An antibody Fv against amphibian centromere protein M

The starting design is an antibody Fv that sits across a largely helical face of amphibian centromere protein M, using both of its chains. The structures and binding outcomes described here are all computer predictions, and none has been measured.

Target: MSVLKPFDKMPVLNMATVLFVGTDESCMEQLAEAMMKESKTFDVKIHLAKSLPLPAEKDHLRPRIDLIVFLINLQSQLSFTTVVSSLSHVDASFFLGKVCFLATGGGQMKHTIVEMPTVKKLADSYLSILLFSELNLHDVI

Starting design: VH: EVQLVESGGGLVQPGGSLRLSCAASGFTFRNAFMTWVRQAPGKGLEWVSVIFLGGNTNYADSVKGRFTISRHNSKNTLFLQMNSLRAEDTAVYYCARAGSAFAMDVWGQGTTVTVSS VL: DIQMTQSPSSLSASVGDRVTITCRASQSVYSFLNWYQQKPGKAPKLLIFAVSNLQTGAPSRFSGSGSGTDFTLTISSLQPEDFATYYCQQGDIFSPWTFGQGTKLEIK

Computed backbone of the complex, before any changes:
Amino acid sequence: MSVLKPFDKMPVLNMATVLFVGTDESCMEQLAEAMMKESKTFDVKIHLAKSLPLPAEKDHLRPRIDLIVFLINLQSQLSFTTVVSSLSHVDASFFLGKVCFLATGGGQMKHTIVEMPTVKKLADSYLSILLFSELNLHDVI
Amino acid sequence: EVQLVESGGGLVQPGGSLRLSCAASGFTFRNAFMTWVRQAPGKGLEWVSVIFLGGNTNYADSVKGRFTISRHNSKNTLFLQMNSLRAEDTAVYYCARAGSAFAMDVWGQGTTVTVSS
Amino acid sequence: DIQMTQSPSSLSASVGDRVTITCRASQSVYSFLNWYQQKPGKAPKLLIFAVSNLQTGAPSRFSGSGSGTDFTLTISSLQPEDFATYYCQQGDIFSPWTFGQGTKLEIK
């Protein structure tokens, strides 16, 4: 079982590699497409994973990871617990500006399964940016 | 090269106060989760407190409201302020750095606190 | 609070034996489960972190396994220097952290 570390491989010139970790593959694919479309000054490569640790074969072959984005679907307890478990496989040095949490599924809904204060506490504990998205599937396009 | 050195232990009367310090070197202190763990004579390990990267803290129920963890990042120093001390607070107090999975991968040598009349 | 229960509390074994120590959490700790070795008069030393990752400098005869609430530390072939007390620890971010009560491993 491996722990992701920043700067563990040689960089690729003019390219940033972002690892999306989350259980909602469709949401991650849409976000990855949008992010690559907006890139202007360098290439952005997006790798998707449902959880950490990565499978050994993928972990060996992957490029250096420059940013990890953890997606938390506020309507899915499984999404939240999977992200929490995955965090134990990330080296503490990643939390120096190389991790972002993205909460989805909280749009205009009155009630969410995963409470926002809980997600905020998680992000604060890791000194990591918490962003919100209206990825409740009606406005992703 | 990575070191944690505790200081400030000693003998104190019940109800008294004491401040422990932990000097860190060999790593970027502000980037570390820092924690205190204690061990009473002949007993097991007891976690005391943690300070997370964002400055938020957590405490064992046995010390909550009496102990305060804090850090001074520019001086590479962790503190434990202990107030309203009780005989059961008698222990060796270890400073530790927590890493992945909040595993304590670096420990100091410990400083002894004795609470006795 | 999450209670961590180790089994056995003490154990006698011979050099060369395979030793298994278990740790049970009262609720899921995900993969935030770590193992430490402590010798008398010394600070604890991290052996295994995040269930199964061997700490740098720890002997390869130590291994960890398990998930959720049930975890195991295994020593594949006991050496004289392995006689010590072993602790599991959970690091759940939403709960006070706790250690198991310890398992004292003695020479038979």

Numbering runs sequentially along each chain, without an antibody scheme. Heavy-chain CDR-H2 lies against the end of a target helix, where L53 and G54 make backbone-to-backbone hydrogen bonds with target S125 and D124, respectively, and heavy-chain N56 also bonds to S125. Heavy-chain F33 and F102 and light-chain I93 gather around target Y126. Light-chain Y30 and F32 cover the target helix between T81 and S88, while light-chain F94 rests among target F80, T118, K121 and L122.

The heavy-chain F33W/N56G mutant is predicted to grip the target less tightly than the starting design. The tryptophan keeps target Y126, reaches A92 and F95, and bonds to the S125 backbone, but glycine gives up the asparagine's bond to S125. Both CDR-H2 backbone bonds also disappear, which probably outweighs the extra packing. The start remains the working design.

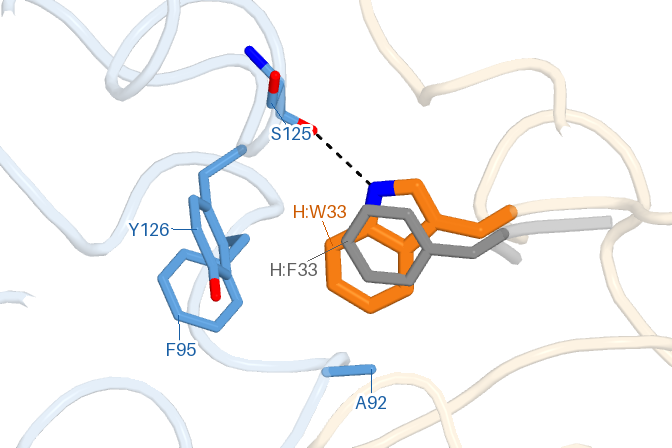
Heavy-chain F33W, with the old side chain in gray, the new one in orange, and target A92, F95, S125 and Y126 in blue. Dashes in these pictures mark polar contacts in a single prediction; some don't hold up in repeat predictions, and the text doesn't count them.

Light-chain S31D/F32Y likely makes the Fv a tighter binder than the working design. Where serine only grazed the target, aspartate hydrogen-bonds to H89. The tyrosine no longer packs against target L87 but keeps V84 and S88, adding hydrogen bonds to their backbone and to Y126. Either mutation could help by pairing with polar groups on this face, and both are carried forward.

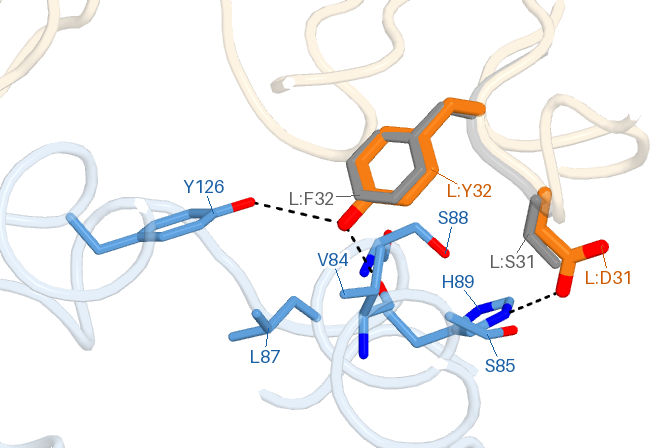
Light-chain S31D/F32Y beside target V84, S88, H89 and Y126.

Heavy-chain N31L/N56D/S100N with light-chain D31Y is computed to be a large step back from the working design. The Fv cannot be placed reliably, so there are no new contacts to read. Three of the replaced residues made hydrogen bonds, to target S125, H89 and the V90 backbone, and disturbing them together is a plausible cause.

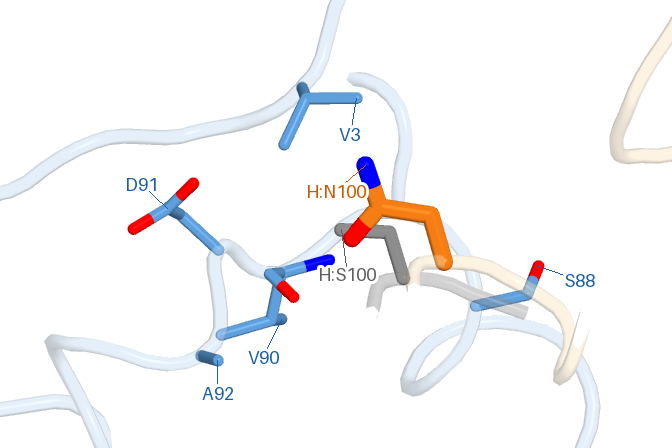
Heavy-chain S100N near target S88, V90, D91 and A92.

Light-chain A50L/N53Y makes for a much worse predicted binder. Leucine makes fuller contact with target S88, and tyrosine lies against M1 and H89, though without the asparagine's bond to S2. Elsewhere, heavy-chain S100 gains contacts, but heavy-chain F102 leaves target Y126 and light-chain Y30 leaves T81 and V84. Added bulk at the rim seems to shift how the whole Fv sits.

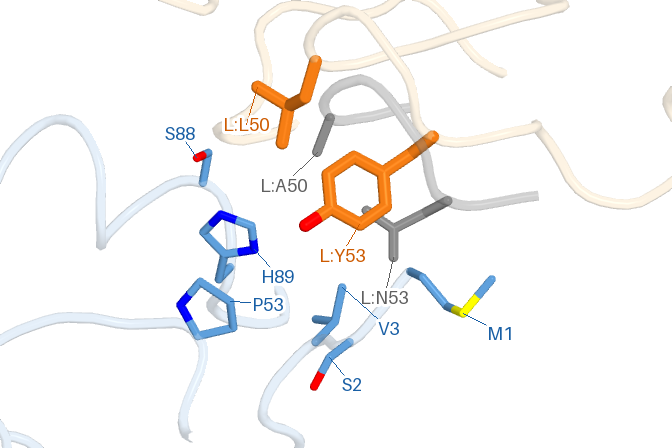
Light-chain A50L/N53Y with target M1, S2, S88 and H89.

With heavy-chain L53M/N56D, predicted binding drops sharply. Methionine keeps target L127 and reaches A92 and F95, but loses Y126 and the backbone bond to S125. The aspartate only brushes the target, and heavy-chain G54 loses its bond to D124. A carboxylate so near acidic D124 may be unwelcome, though the methionine could equally have moved the loop.

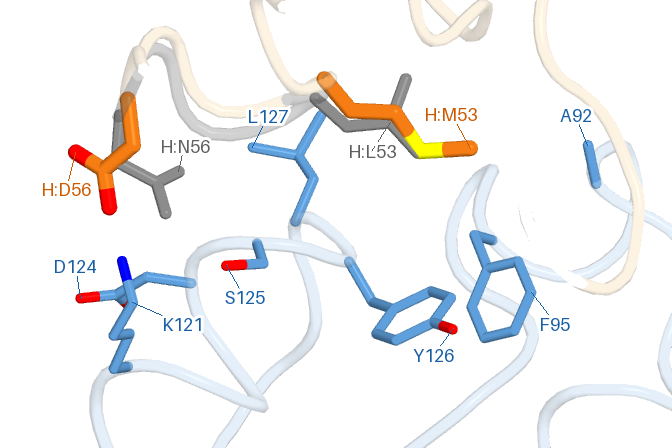
Heavy-chain L53M/N56D among target A92, F95, D124, S125 and L127.

The mutant combining heavy-chain F33W/G54L with light-chain Y32K/F49G is expected to hold the target far less tightly. Tryptophan trades target Y126 for A92 and F95, and leucine meets L96 and L127 as both CDR-H2 backbone bonds vanish. Lysine bonds to target S88 and the V84 backbone but lacks the ring's packing, while glycine abandons V3. The new hydrophobic contacts apparently cannot repay these losses.

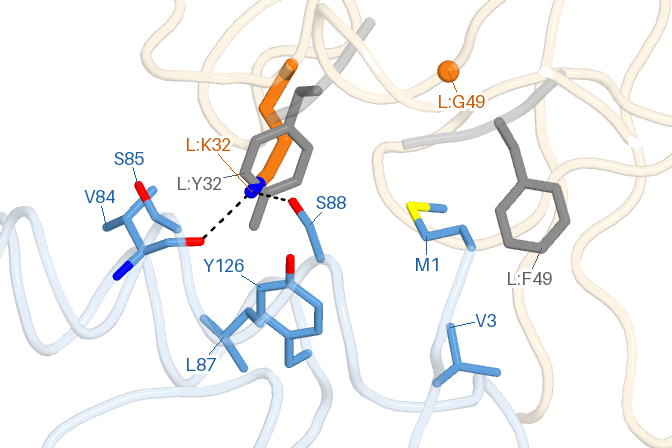
Light-chain Y32K/F49G with target V3, V84, S88 and Y126.

Heavy-chain F102Y with light-chain Y32G likely gives a looser binder than the working design. The new tyrosine hydrogen-bonds to target Y126, where phenylalanine packed. Glycine, however, keeps only a faint touch on target S88 from all that light-chain Y32 did. Light-chain Y30 also loses target V84, and light-chain I93 loses L122, suggesting that the missing ring supported its neighbours.

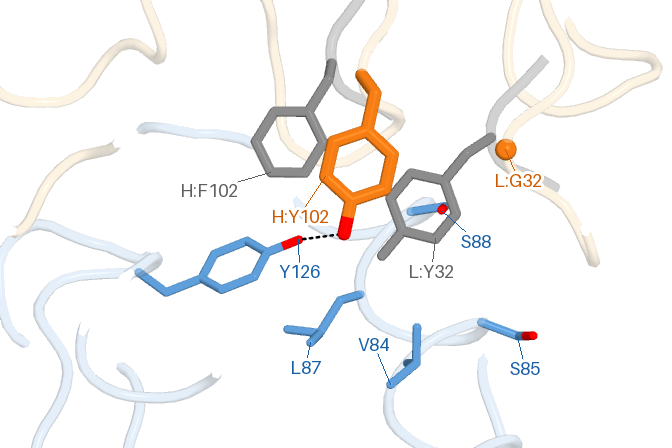
Light-chain Y32G and heavy-chain F102Y around target V84, S88 and Y126.

Light-chain D31P/Y32F is a major setback in modelled binding, and no dependable complex emerges. The mutations remove the carboxylate that bonded to target H89 and the hydroxyl of a tyrosine that bonded to V84, S88 and Y126. Those losses could explain it, and proline may also constrain CDR-L1 unfavorably.

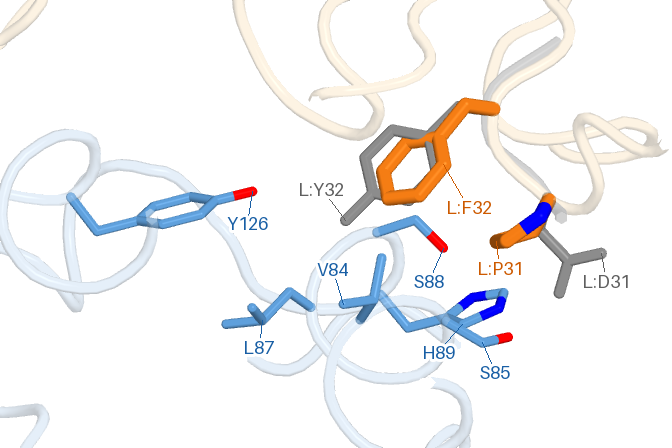
Light-chain D31P/Y32F laid onto the working design's pose, beside target V84, S88, H89 and Y126.

Heavy-chain N31F/F52E/G54S/A101Q makes for a far poorer binder in the prediction, with no settled position on the target. The original residues touched target L96, S125, D124 and, lightly, S88. Putting glutamate in place of a ring near D124 looks unfavorable, but its effect cannot be separated from the other three.

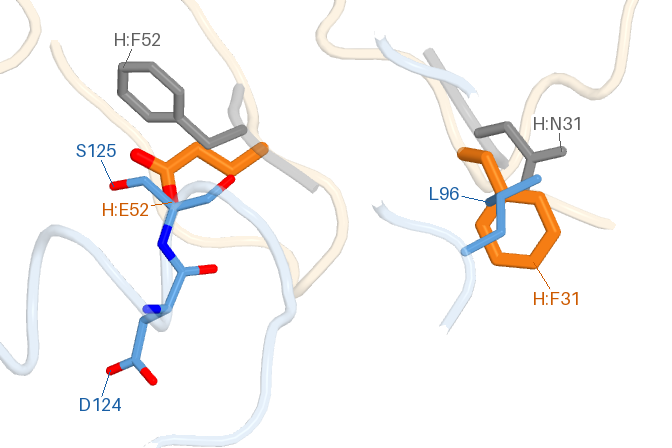
Heavy-chain N31F/F52E overlaid on the working design's pose, with target L96, D124 and S125.

Computed binding falls steeply with heavy-chain G54L/F102V and light-chain N53R/F94L. The docking is too uncertain to assign contacts. Smaller aliphatic side chains replace the rings that met target Y126 and the patch of F80, T118, K121 and L122, so lost packing may contribute, as may replacing the glycine bonded to D124.

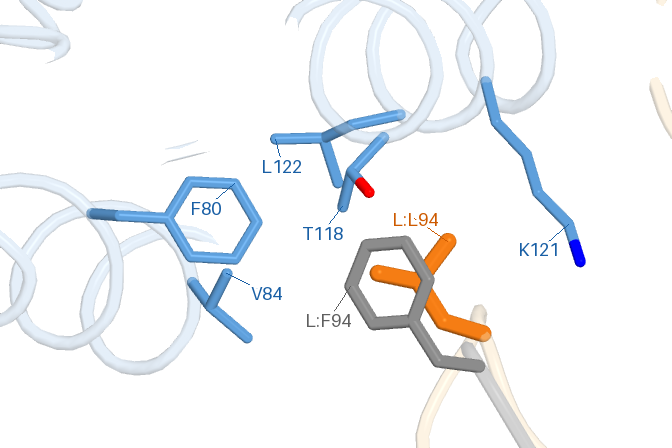
Light-chain F94L placed on the working design's pose, among target F80, T118, K121 and L122.

The form carrying heavy-chain N31M/F33T/A101L and light-chain I93S is predicted to grip much more weakly, and again its placement is unresolved. Heavy-chain F33 and light-chain I93 both leaned on target Y126, with the isoleucine also covering L122 and S125. Small polar replacements plausibly leave that surface poorly covered.

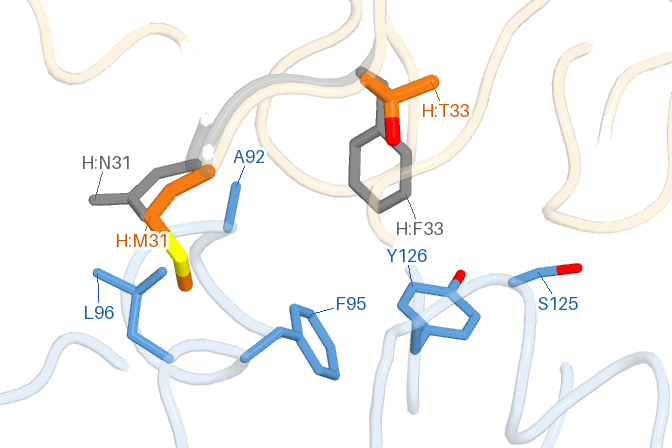
Heavy-chain N31M/F33T superimposed on the working design's pose, near target F95, L96 and Y126.

Heavy-chain N31V/G54S likely makes the Fv a much looser binder. Valine touches target L96 as asparagine did, serine still bonds to the D124 backbone, and heavy-chain F33 picks up A92. Yet heavy-chain L53 and N56 both lose their bonds to target S125. Glycine can adopt backbone angles that other residues resist, and CDR-H2 may need that freedom to sit flush.

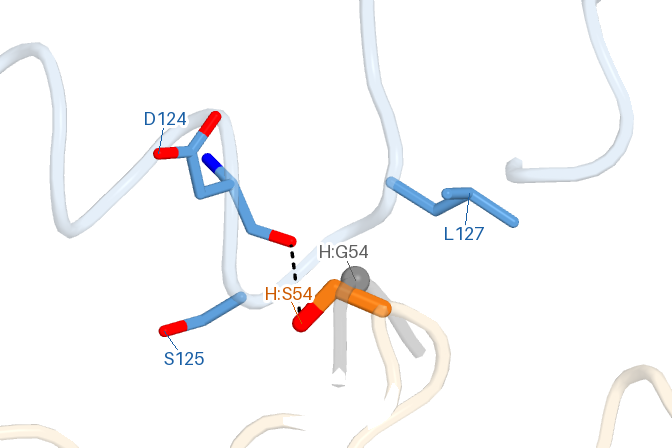
Heavy-chain G54S beside target D124, S125 and L127.

Heavy-chain N31Y/F52Y with light-chain D31P/Y32F falls far behind the working design in predicted binding. The heavy-chain tyrosines preserve the contacts with target L96 and S125. In the light chain, proline rests on target S85 and phenylalanine on V84 and S88, but the hydrogen bonds from both positions are gone, and Y30 slips off target T81 and V84. That makes CDR-L1 the likelier source of trouble.

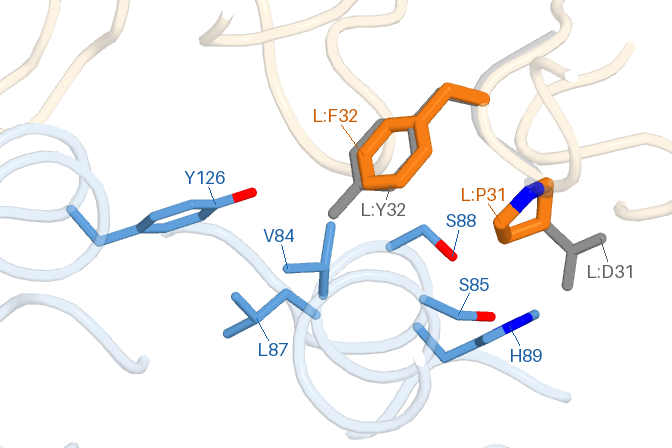
Light-chain D31P/Y32F against target V84, S85, S88 and H89.

Heavy-chain N31K/F102L with light-chain N53S/I93V makes for a better predicted binder. Lysine keeps target L96, and valine keeps L122, S125 and Y126. Leucine only skims target Y126, and serine gives up the bond to S2 and scarcely reaches M1 and V3. These thinner contacts do not explain the gain. All four mutations pass into the working design.

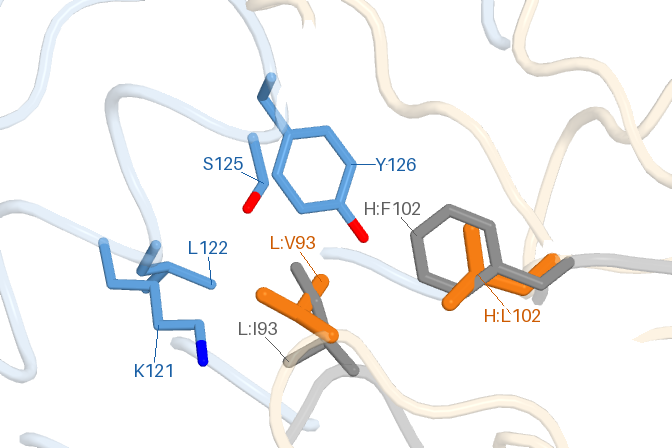
Light-chain I93V and heavy-chain F102L near target L122, S125 and Y126.

With heavy-chain F29V/F33H, modelled binding goes up. Position 29 has no lasting target contact before or after, and histidine lies against target Y126 as phenylalanine did. Nearby, heavy-chain L53 gains target L96, and the backbone bond from heavy-chain G54 moves from D124 to S125. A small resettling of CDR-H2, due to either mutation, may account for the gain. Both are kept.

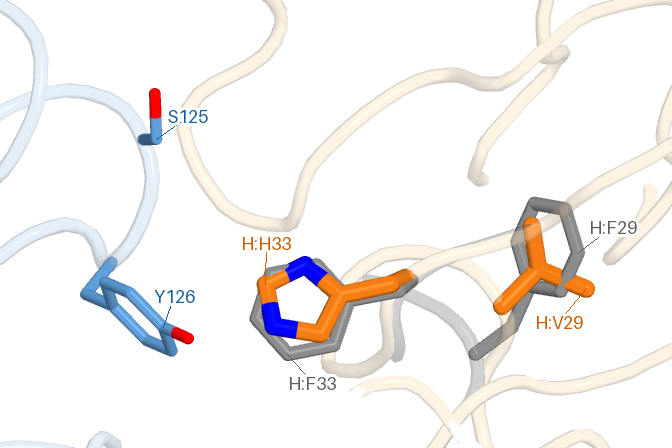
Heavy-chain F29V/F33H with target S125 and Y126.

The mutant with heavy-chain H33L/A101Y and light-chain D31L/L54M is expected to grip far less tightly than the working design, and it yields no trustworthy structure. Light-chain L54 had no stable target contact, but D31 by now bonded to target S85 and H89, which a leucine side chain cannot do. Heavy-chain A101 sat backbone to backbone with target S88, where tyrosine may not fit.

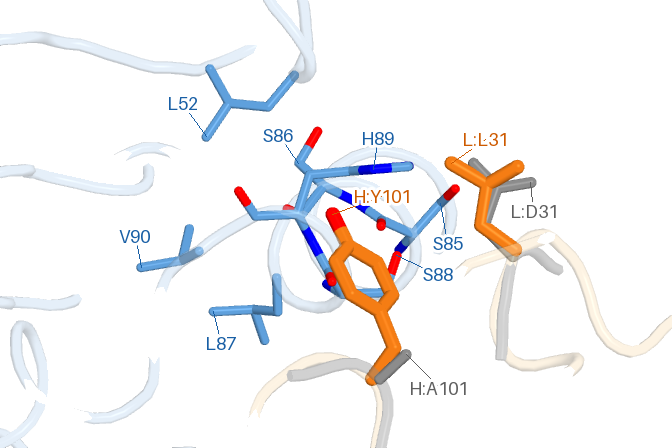
Light-chain D31L and heavy-chain A101Y laid onto the working design's pose, by target S85, S88 and H89.

The best design overall carries heavy-chain F29V/N31K/F33H/F102L and light-chain S31D/F32Y/N53S/I93V. It is predicted to bind far better than the start, and its interface is modelled with confidence.

Final design: VH: EVQLVESGGGLVQPGGSLRLSCAASGFTVRKAHMTWVRQAPGKGLEWVSVIFLGGNTNYADSVKGRFTISRHNSKNTLFLQMNSLRAEDTAVYYCARAGSALAMDVWGQGTTVTVSS VL: DIQMTQSPSSLSASVGDRVTITCRASQSVYDYLNWYQQKPGKAPKLLIFAVSSLQTGAPSRFSGSGSGTDFTLTISSLQPEDFATYYCQQGDVFSPWTFGQGTKLEIK

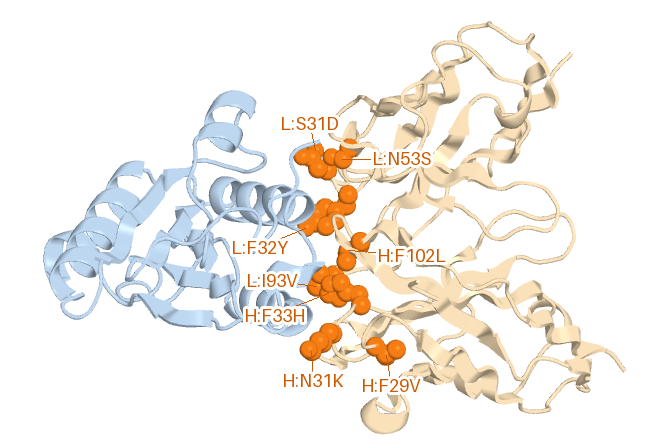
The whole final complex, with the target in pale blue, the binder in pale orange, and side chains that differ from the start as orange spheres.

The predictions favor a binder anchored by hydrogen bonds in two places, although every mutant changes several residues, so preferences at single positions are inferences. Along target V84 to H89, they favor aspartate at light-chain 31 and tyrosine at 32, with light-chain Y30 packing alongside. Small heavy-chain S100 and A101 bond to the target backbone next door. At target S125, they favor CDR-H2 as it began, with F52 and L53 for packing, a flexible G54 and a neutral, hydrogen-bonding N56.

Around these anchors, the favored side chains are a modest ring such as histidine at heavy-chain 33 and a branched hydrophobic residue at light-chain 93, both against target Y126, plus phenylalanine at light-chain 94 against target F80 and L122. Lysine at heavy-chain 31, leucine at heavy-chain 102 and serine at light-chain 53 are accommodated together. The predictions argue against extra bulk in CDR-L2 or at heavy-chain 33, 54 and 101, acidic residues near target D124, and stripping the polar groups from light-chain 31 and 32. Above all, they disfavor new hydrophobic contacts that come at the cost of the CDR-H2 backbone bonds.